# A helical minibinder against a Bergeyella zoohelcum Nudix protein

A loop histidine, flanked by an aspartate and an arginine, was the landmark of this site on the Nudix hydrolase domain-containing protein from Bergeyella zoohelcum. The binder was a 66-residue minibinder with two helices. All structures and outcomes here came from computational prediction, and none was confirmed by experiment.

Target sequence: MKNIPHQFSIRVYGCAVKDSHVLVSHEHYQGSYFTKFPGGGVEFGEGLHDALIREWKEEMGLDISIQAHFYTQDFFQSSAFDATVQIVTVYYLVDILNEKQLEILDHRLQEVRWLPISSENPMTFPVDQLVLEKLKSTFLL

Starting binder: MSKEEQLEAELKKFKRVTGALIRKHRERMARAKEFGPELIEQYNREFIENMREVINNFIDFLKRLF

Here is the predicted structure of the unmutated complex.
């Protein structure tokens, strides 16, 4: 029971695509570094869009417009940090409305950068690696 | 970077990040009241943990600034 999932966490992420680049975050937690798409957990009382808008504001001070659903994870995964938590991840295409106002507001967020979509895939987690490959198929000619 | 420049950058970061944690906590607590005392307790624990991490990072910075 201690090492099997018994709770869900719904996580929502945004892919802001501009000029064949996508915004990625570099984060540090519990001694490890990760390259991820920005986002986070859905809280009680929120829809998926509400959570994504809130997370981007909280972490980076960015206002976003959600353009389209992009991908929903369709395979089992547990949290890398807590095996008792089963994760479902949802990805949206987003536009940034106030890019000049970008700030690093989250203590685990080390940097945010525009990644060329054509880059050798630097994403840490398998689902983020998959999403970057899907972005290549969608946005590269 | 000089020690003075390093300290100024770290103070700005500390102010920015602690302000964000406090603002997030305030907003979460407004919602948590609708869902009961267990969620309130959880959010208080998370705030304390996150603030402790931020304070410890700042202390570690000060130790290195010699």
């Amino acid at each position: 029971m201690k090492n099997i999932p018994h709770q869900f966490s719904i996580r929502v992420y945004g892919c802001a695509v501009k000029d064949s680049h996508v915004l990625v975050s570099h984060e540090h937690y519990q001694g490890s570094y990760f390259t991820k798409f920005p986002g986070g957990g859905v809280e009680f009382g929120e829809g998926l869009h509400d959570a994504l808008i809130r997370e981007w504001k909280e972490e980076m001070g960015l206002d976003i417009s959600i353009q389209a659903h992009f991908y929903t994870q369709d395979f089992f995964q547990s949290s890398a940090f807590d095996a008792t938590v089963q994760i479902v991840t949802v990805y949206y295409l987003v536009d940034i409305l106030n890019e000049k106002q970008l700030e690093i507001l989250d203590h685990r967020l080390q940097e945010v950068r525009w990644l060329p979509i054509s880059s050798e895939n630097p994403m840490t987690f398998p689902v983020d690696q998959l999403v970057l490959e899907k972005l290549k198929s969608t946005f590269l000619l | 970077m000089s020690k003075e420049e390093q300290l100024e950058a770290e103070l700005k970061k500390f102010k920015r990040v602690t302000g964000a944690l406090i603002r997030k906590h305030r907003e979460r607590m407004a919602r948590a009241k609708e869902f009961g005392p267990e969620l309130i307790e959880q959010y208080n624990r998370e705030f304390i943990e996150n603030m402790r991490e931020v304070i410890n990072n700042f202390i570690d910075f000060l130790k290195r600034l010699f």

That histidine, H107, lay in the target's E103–R108 loop, which both binder helices touched. Further along, the binder's first helix passed the target's helical R54 and E58 and reached another loop, E43–E46. Each trial was built on the best design so far, the incumbent, and compared with it. All changes are to binder residues.

## The H107 loop

Trial 1 made V17L in the first helix, where the valine rested against the target's H107. The modelled interface improved. Leucine kept that contact and also reached L105 and D106, so its extra length probably filled space along the loop. L17 was carried forward.

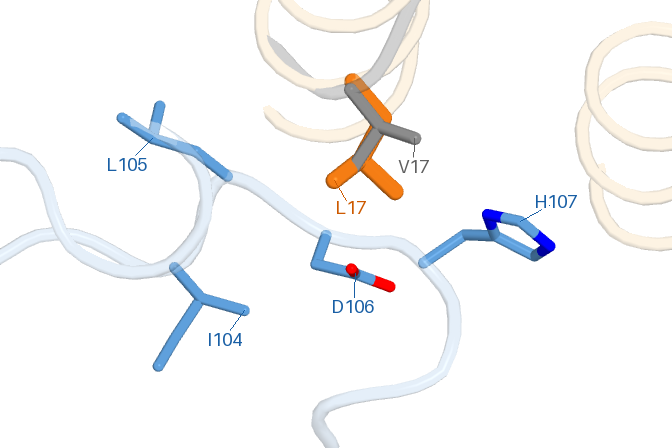
V17L beside target I104, L105, D106 and H107, with the old side chain gray, the new one orange and target residues blue, as in the other close-ups. Here and below, any dashes link polar atoms that lie close in one sampled model; the description keeps to bonds found in a majority of the models.

Trial 2 combined K15R/L17D/R64D. L17 lay along the target's L105–H107 stretch, while K15 and R64 had no lasting contact. The modelled interface deteriorated sharply. D17 touched only H107, and the binder's A20 lost L105. A short carboxylate near the target's D106 was the likeliest culprit, though it was not tested alone.

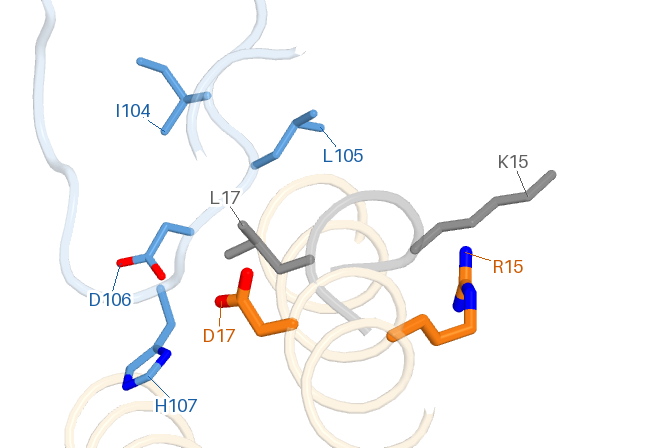
L17D and K15R, with target I104, L105, D106 and H107.

## The acidic loop around E43

In trial 3, R31M replaced a first-helix arginine that formed a salt bridge with the target's E43, close to the like-charged R54. A large deterioration of the modelled interface followed. Methionine only grazed F44 and G45, suggesting that the salt bridge had been worth more than any relief from repulsion.

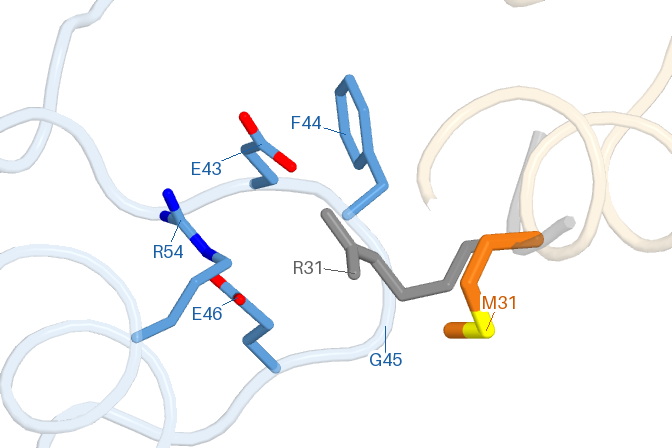
R31M, with target E43, F44, G45, E46 and R54.

Trial 4 tried R31Y at the same E43-bridging position. The modelled interface deteriorated badly, and the binder could not be placed reliably. Like methionine, tyrosine offered this acidic loop no positive charge, a plausible common cause.

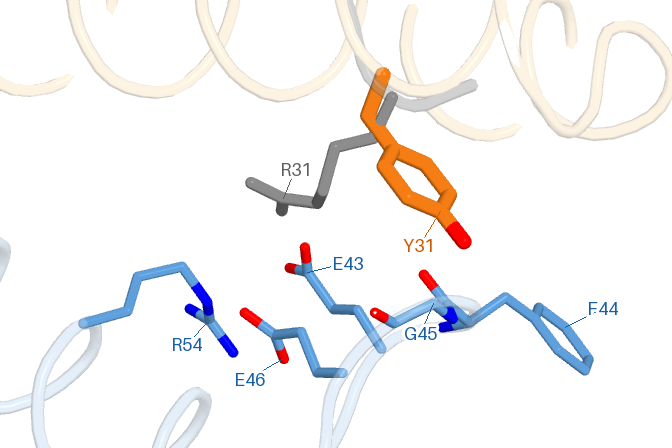
R31Y overlaid on the incumbent's pose, with target E43, F44, G45, E46 and R54.

## The I104 backbone

Trial 5 introduced R16Q. This first-helix arginine hydrogen-bonded to the backbone of the target's I104 and leaned on L105. Here the modelled interface deteriorated. Glutamine bonded to E103 instead, and was perhaps too short to hold the arginine's contacts.

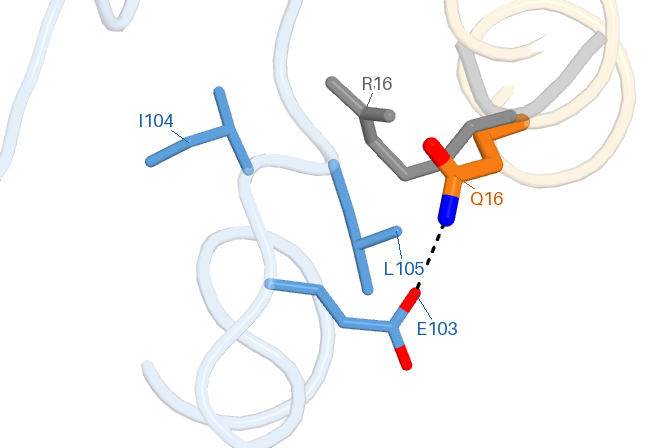
R16Q, with target E103, I104 and L105.

## The turn beside F44

Trial 6 made G36A in the loop between the binder's helices, where glycine had no persistent target contact. The modelled interface improved. The new methyl group met the target's F44, and the binder's R31 settled against E46, although K24 lost its salt bridge to E58. Alanine probably added nonpolar packing and may have stiffened the turn. A36 joined the incumbent.

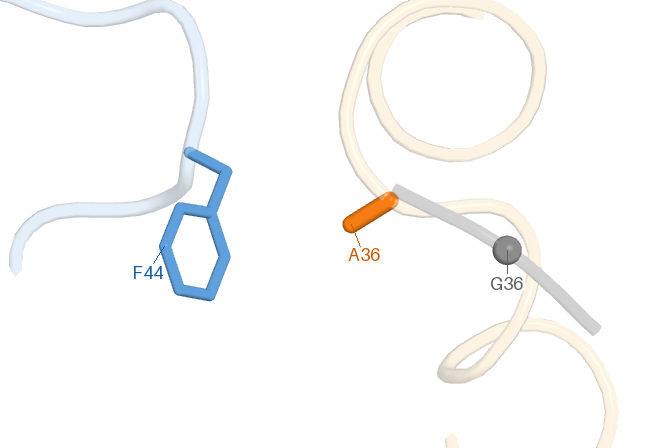
G36A beside target F44, with the earlier binder overlaid on the new pose.

## From H107 to the charged patch at E58

Trial 7 brought together L17F/E27R/N50D. L17 covered the target's L105–H107 stretch, E27 sat near the like-charged E58, and N50, on the second helix, touched H107 and hydrogen-bonded to R108. The modelled interface deteriorated. Yet F17 also reached I104, R27 formed salt bridges with E43 and E58, and D50 paired with R108. The binder's K24 lost E58, but the contacts gave no clear explanation, and no single change could be blamed.

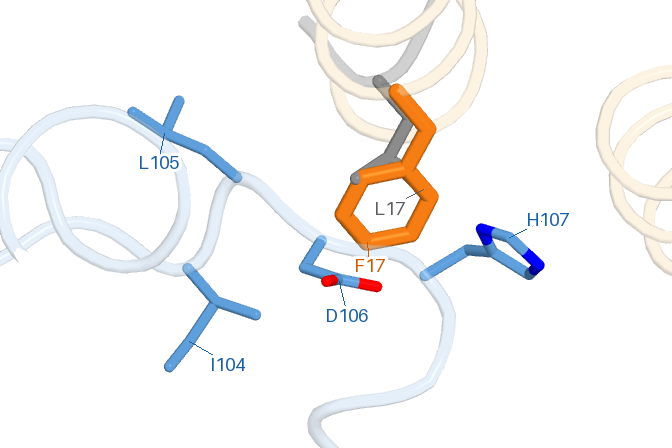
L17F, with target I104, L105, D106 and H107.

Trial 8 tested K24N/E27R/A30E along the first helix. K24 lay against the target's E58, E27 was near that same carboxylate, and A30 had no stable contact. This combination improved the modelled interface. N24 stayed on E58, and R27 bridged E43 and E58 while lying against R54. E30 made no lasting contact, and the binder's R28 lost its bridge to E43. Removing an acid from beside E58 may have helped, but the credit belonged to the set, and all three changes were kept.

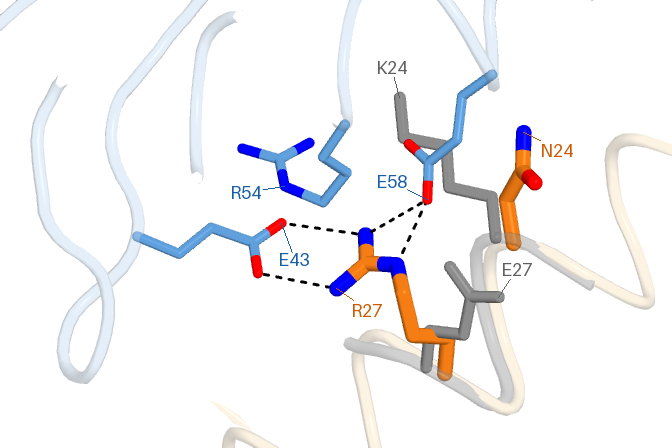
E27R and K24N, with target E43, R54 and E58.

Trial 9 made L21T/N24K/R28E. L21 brushed the target's H107, N24 rested on E58, and R28 only skimmed E43. The result was a deterioration of the modelled interface. T21 lost touch with the target, K24 hardly reached E58, and E28 put negative charge beside E43. Either repulsion or lost packing could have been responsible.

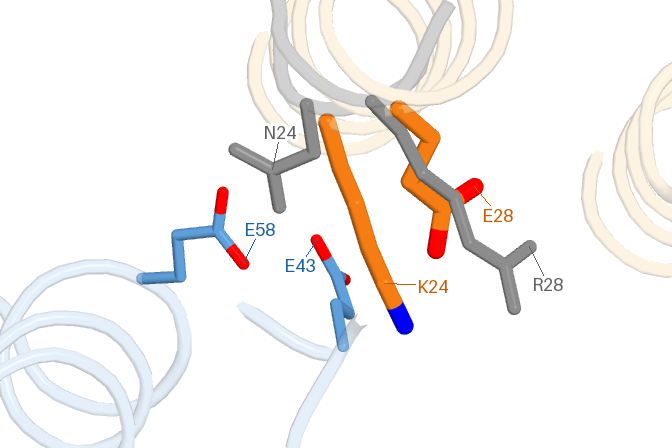
N24K and R28E, with target E43 and E58.

In trial 10, R27Y replaced the arginine spanning the target's E43 and E58. The modelled interface deteriorated greatly. Tyrosine lay against E43 and R54 and hydrogen-bonded to E46, while the binder's R31 lost its salt bridges to both E43 and E46. The ring seemed to have displaced R31 from its partners, and a renewed R28–E43 bridge did not compensate.

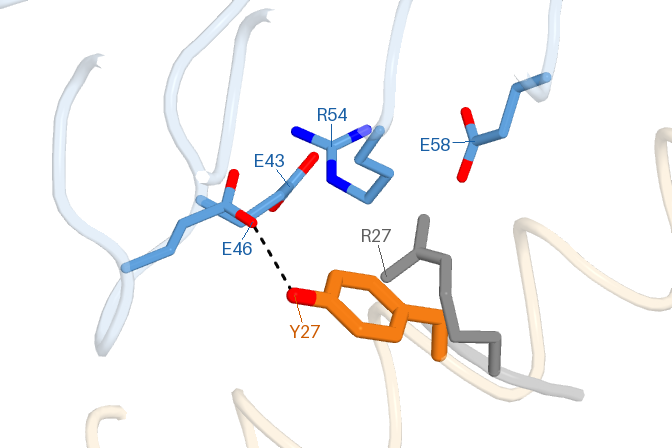
R27Y, with target E43, E46, R54 and E58.

Trial 11 changed the next residue with R28H, where arginine made only glancing contact with the target's E43. The modelled interface deteriorated severely, even though histidine gained a hydrogen bond to E43. The contacts did not explain this. Loss of positive charge near the acidic loop was one possibility, consistent with the earlier variant containing R28E.

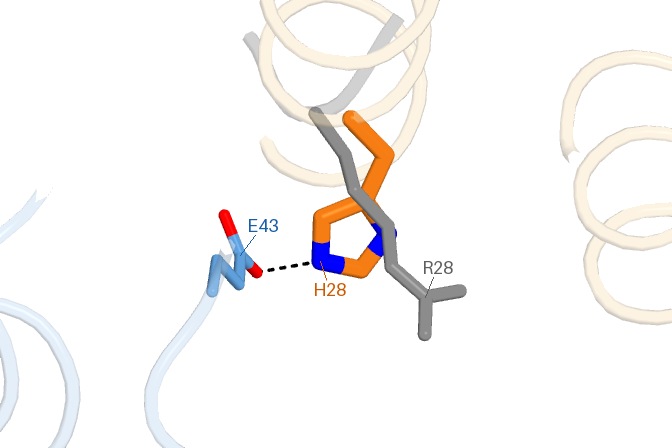
R28H, with target E43.

## The two target loops

Trial 12 put R16F at the position that bonded to the target's I104 backbone and touched L105. The modelled interface deteriorated steeply, leaving no trustworthy pose. Phenylalanine's side chain cannot donate a hydrogen bond, so this result and R16Q both pointed to a need for a long donor.

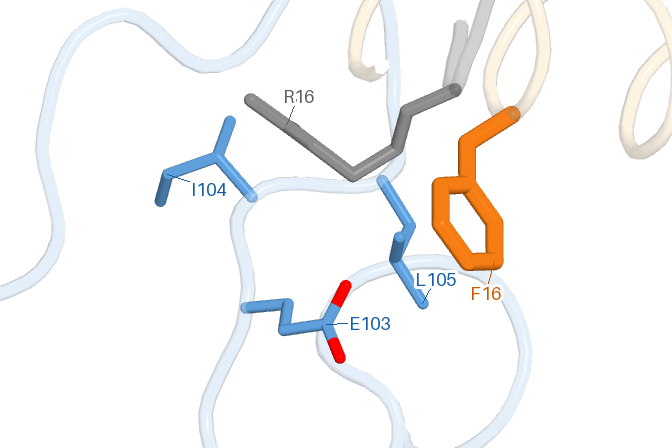
R16F, with target E103, I104 and L105.

Trial 13 combined R31K/F35R/V54Y. R31 bridged the target's E43 and E46, F35 covered F44 and G45, and the binder's V54 rested on H107. The modelled interface deteriorated heavily, and the binder's placement became uncertain. Lysine preserved the charge at 31, but with two nonpolar contacts altered as well, its adequacy could not be judged.

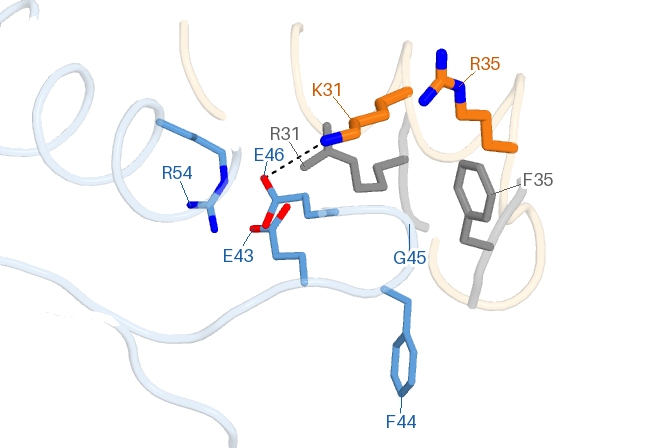
R31K and F35R, with target E43, F44, G45, E46 and R54.

Trial 14 made R31I/F35M/E53D. Besides R31 and F35 on the acidic loop, this involved the binder's E53, which hydrogen-bonded to the target's H107 and paired with R108. The deterioration of the modelled interface was large, with no dependable pose. Losing R31 might have sufficed, given the earlier single changes, so little could be concluded about the other two.

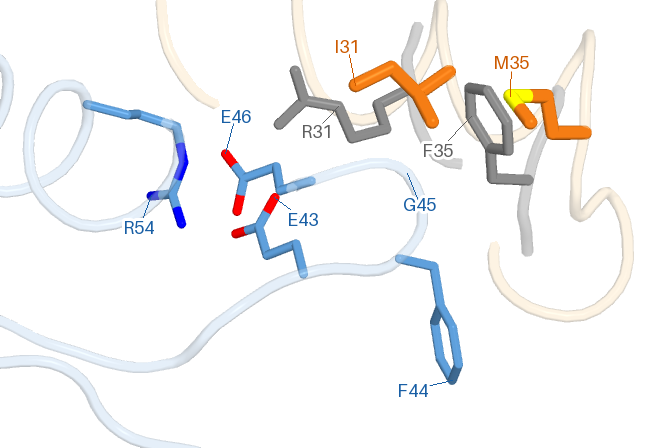
R31I and F35M, with target E43, F44, G45, E46 and R54.

## Along the first helix to the turn

With R27G, trial 15 removed the side chain that bridged the target's E43 and E58 and lay against R54. The modelled interface was essentially unchanged, and the incumbent kept R27. Glycine made no sustained contact, but the binder's R28 regained its bridge to E43. R27 thus looked dispensable, perhaps because its neighbour could substitute and it no longer crowded the like-charged R54. Tyrosine's cost had therefore more likely come from interference than from losing the arginine.

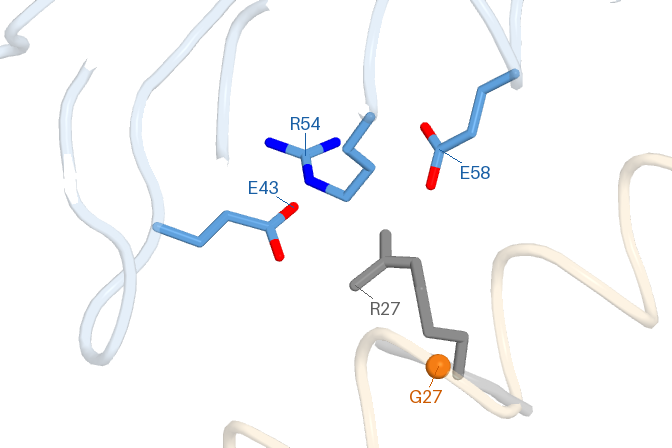
R27G, with target E43, R54 and E58.

Trial 16 tried L17K, replacing the leucine that lay along the target's L105, D106 and H107. The modelled interface deteriorated markedly. Lysine retained only H107, and the binder's R16 lost its bond to the I104 backbone. Variants with either charge at 17 had now fared poorly, suggesting that this spot needed nonpolar packing.

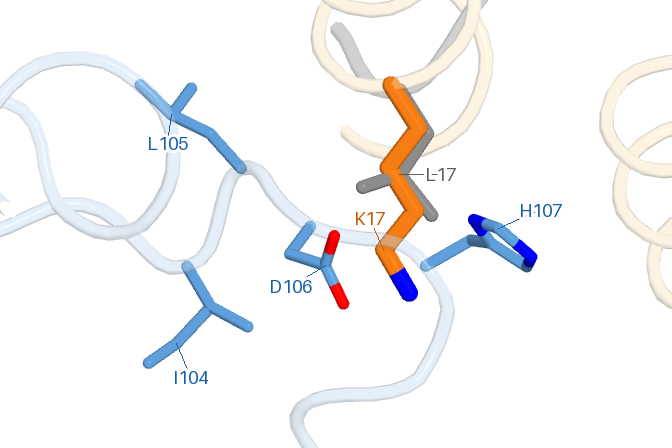
L17K, with target I104, L105, D106 and H107.

Trial 17 applied A36G, removing the methyl group that touched the target's F44. The modelled interface deteriorated. The F44 contact vanished, and the binder's R31 lost its bridge to E43 as R28 gained one. This mirrored trial 6 and suggested that alanine also helped position the end of the first helix.

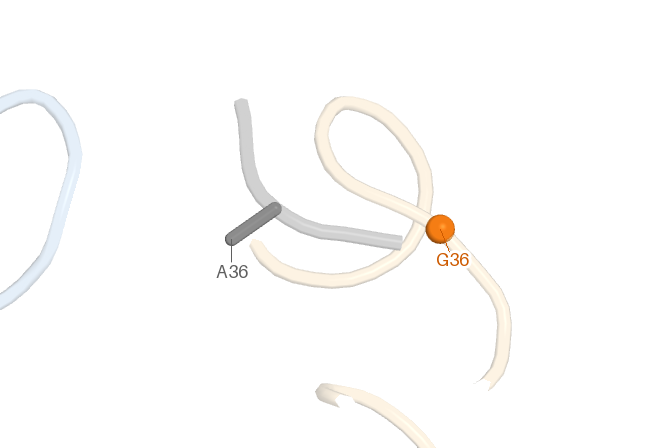
A36G, with the earlier binder overlaid on the new pose.

## The whole interface

The best design was the one from trial 8, carrying V17L/K24N/E27R/A30E/G36A. Its modelled interface was confidently predicted and greatly improved over the start.

Final binder: MSKEEQLEAELKKFKRLTGALIRNHRRRMERAKEFAPELIEQYNREFIENMREVINNFIDFLKRLF

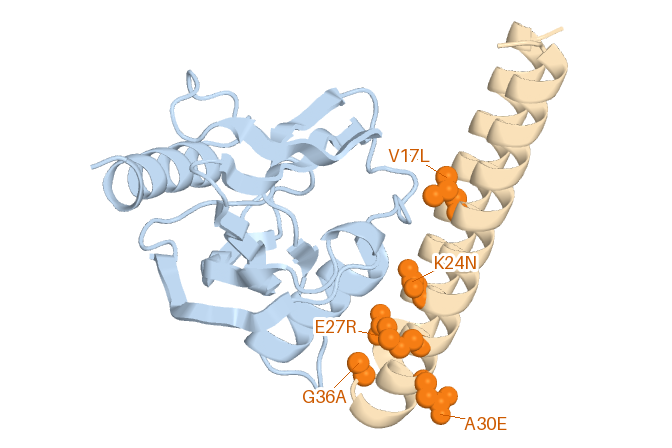
The final complex, with the target pale blue, the binder pale orange and side chains that differ from the start as orange spheres.

At the target's H107 loop, the predictions favored arginine at binder position 16, reaching the I104 backbone, and leucine at 17, lying along L105–H107. The binder's A20, N50, E53 and V54 completed that contact, though none was tested alone. At the acidic loop, they favored R31 paired with the target's E43 and E46, R28 retained nearby, and A36 against F44 alongside the binder's F35 and L39.

Near the target's E58, the favored combination included N24 and R27, although position 27 also tolerated glycine. The predictions argued against charge at 17, glutamine or phenylalanine at 16, tyrosine at 27, histidine at 28, uncharged residues at 31 and glycine at 36. New contacts were no guarantee of a better modelled interface, particularly when they came at the expense of those made by R16 or R31.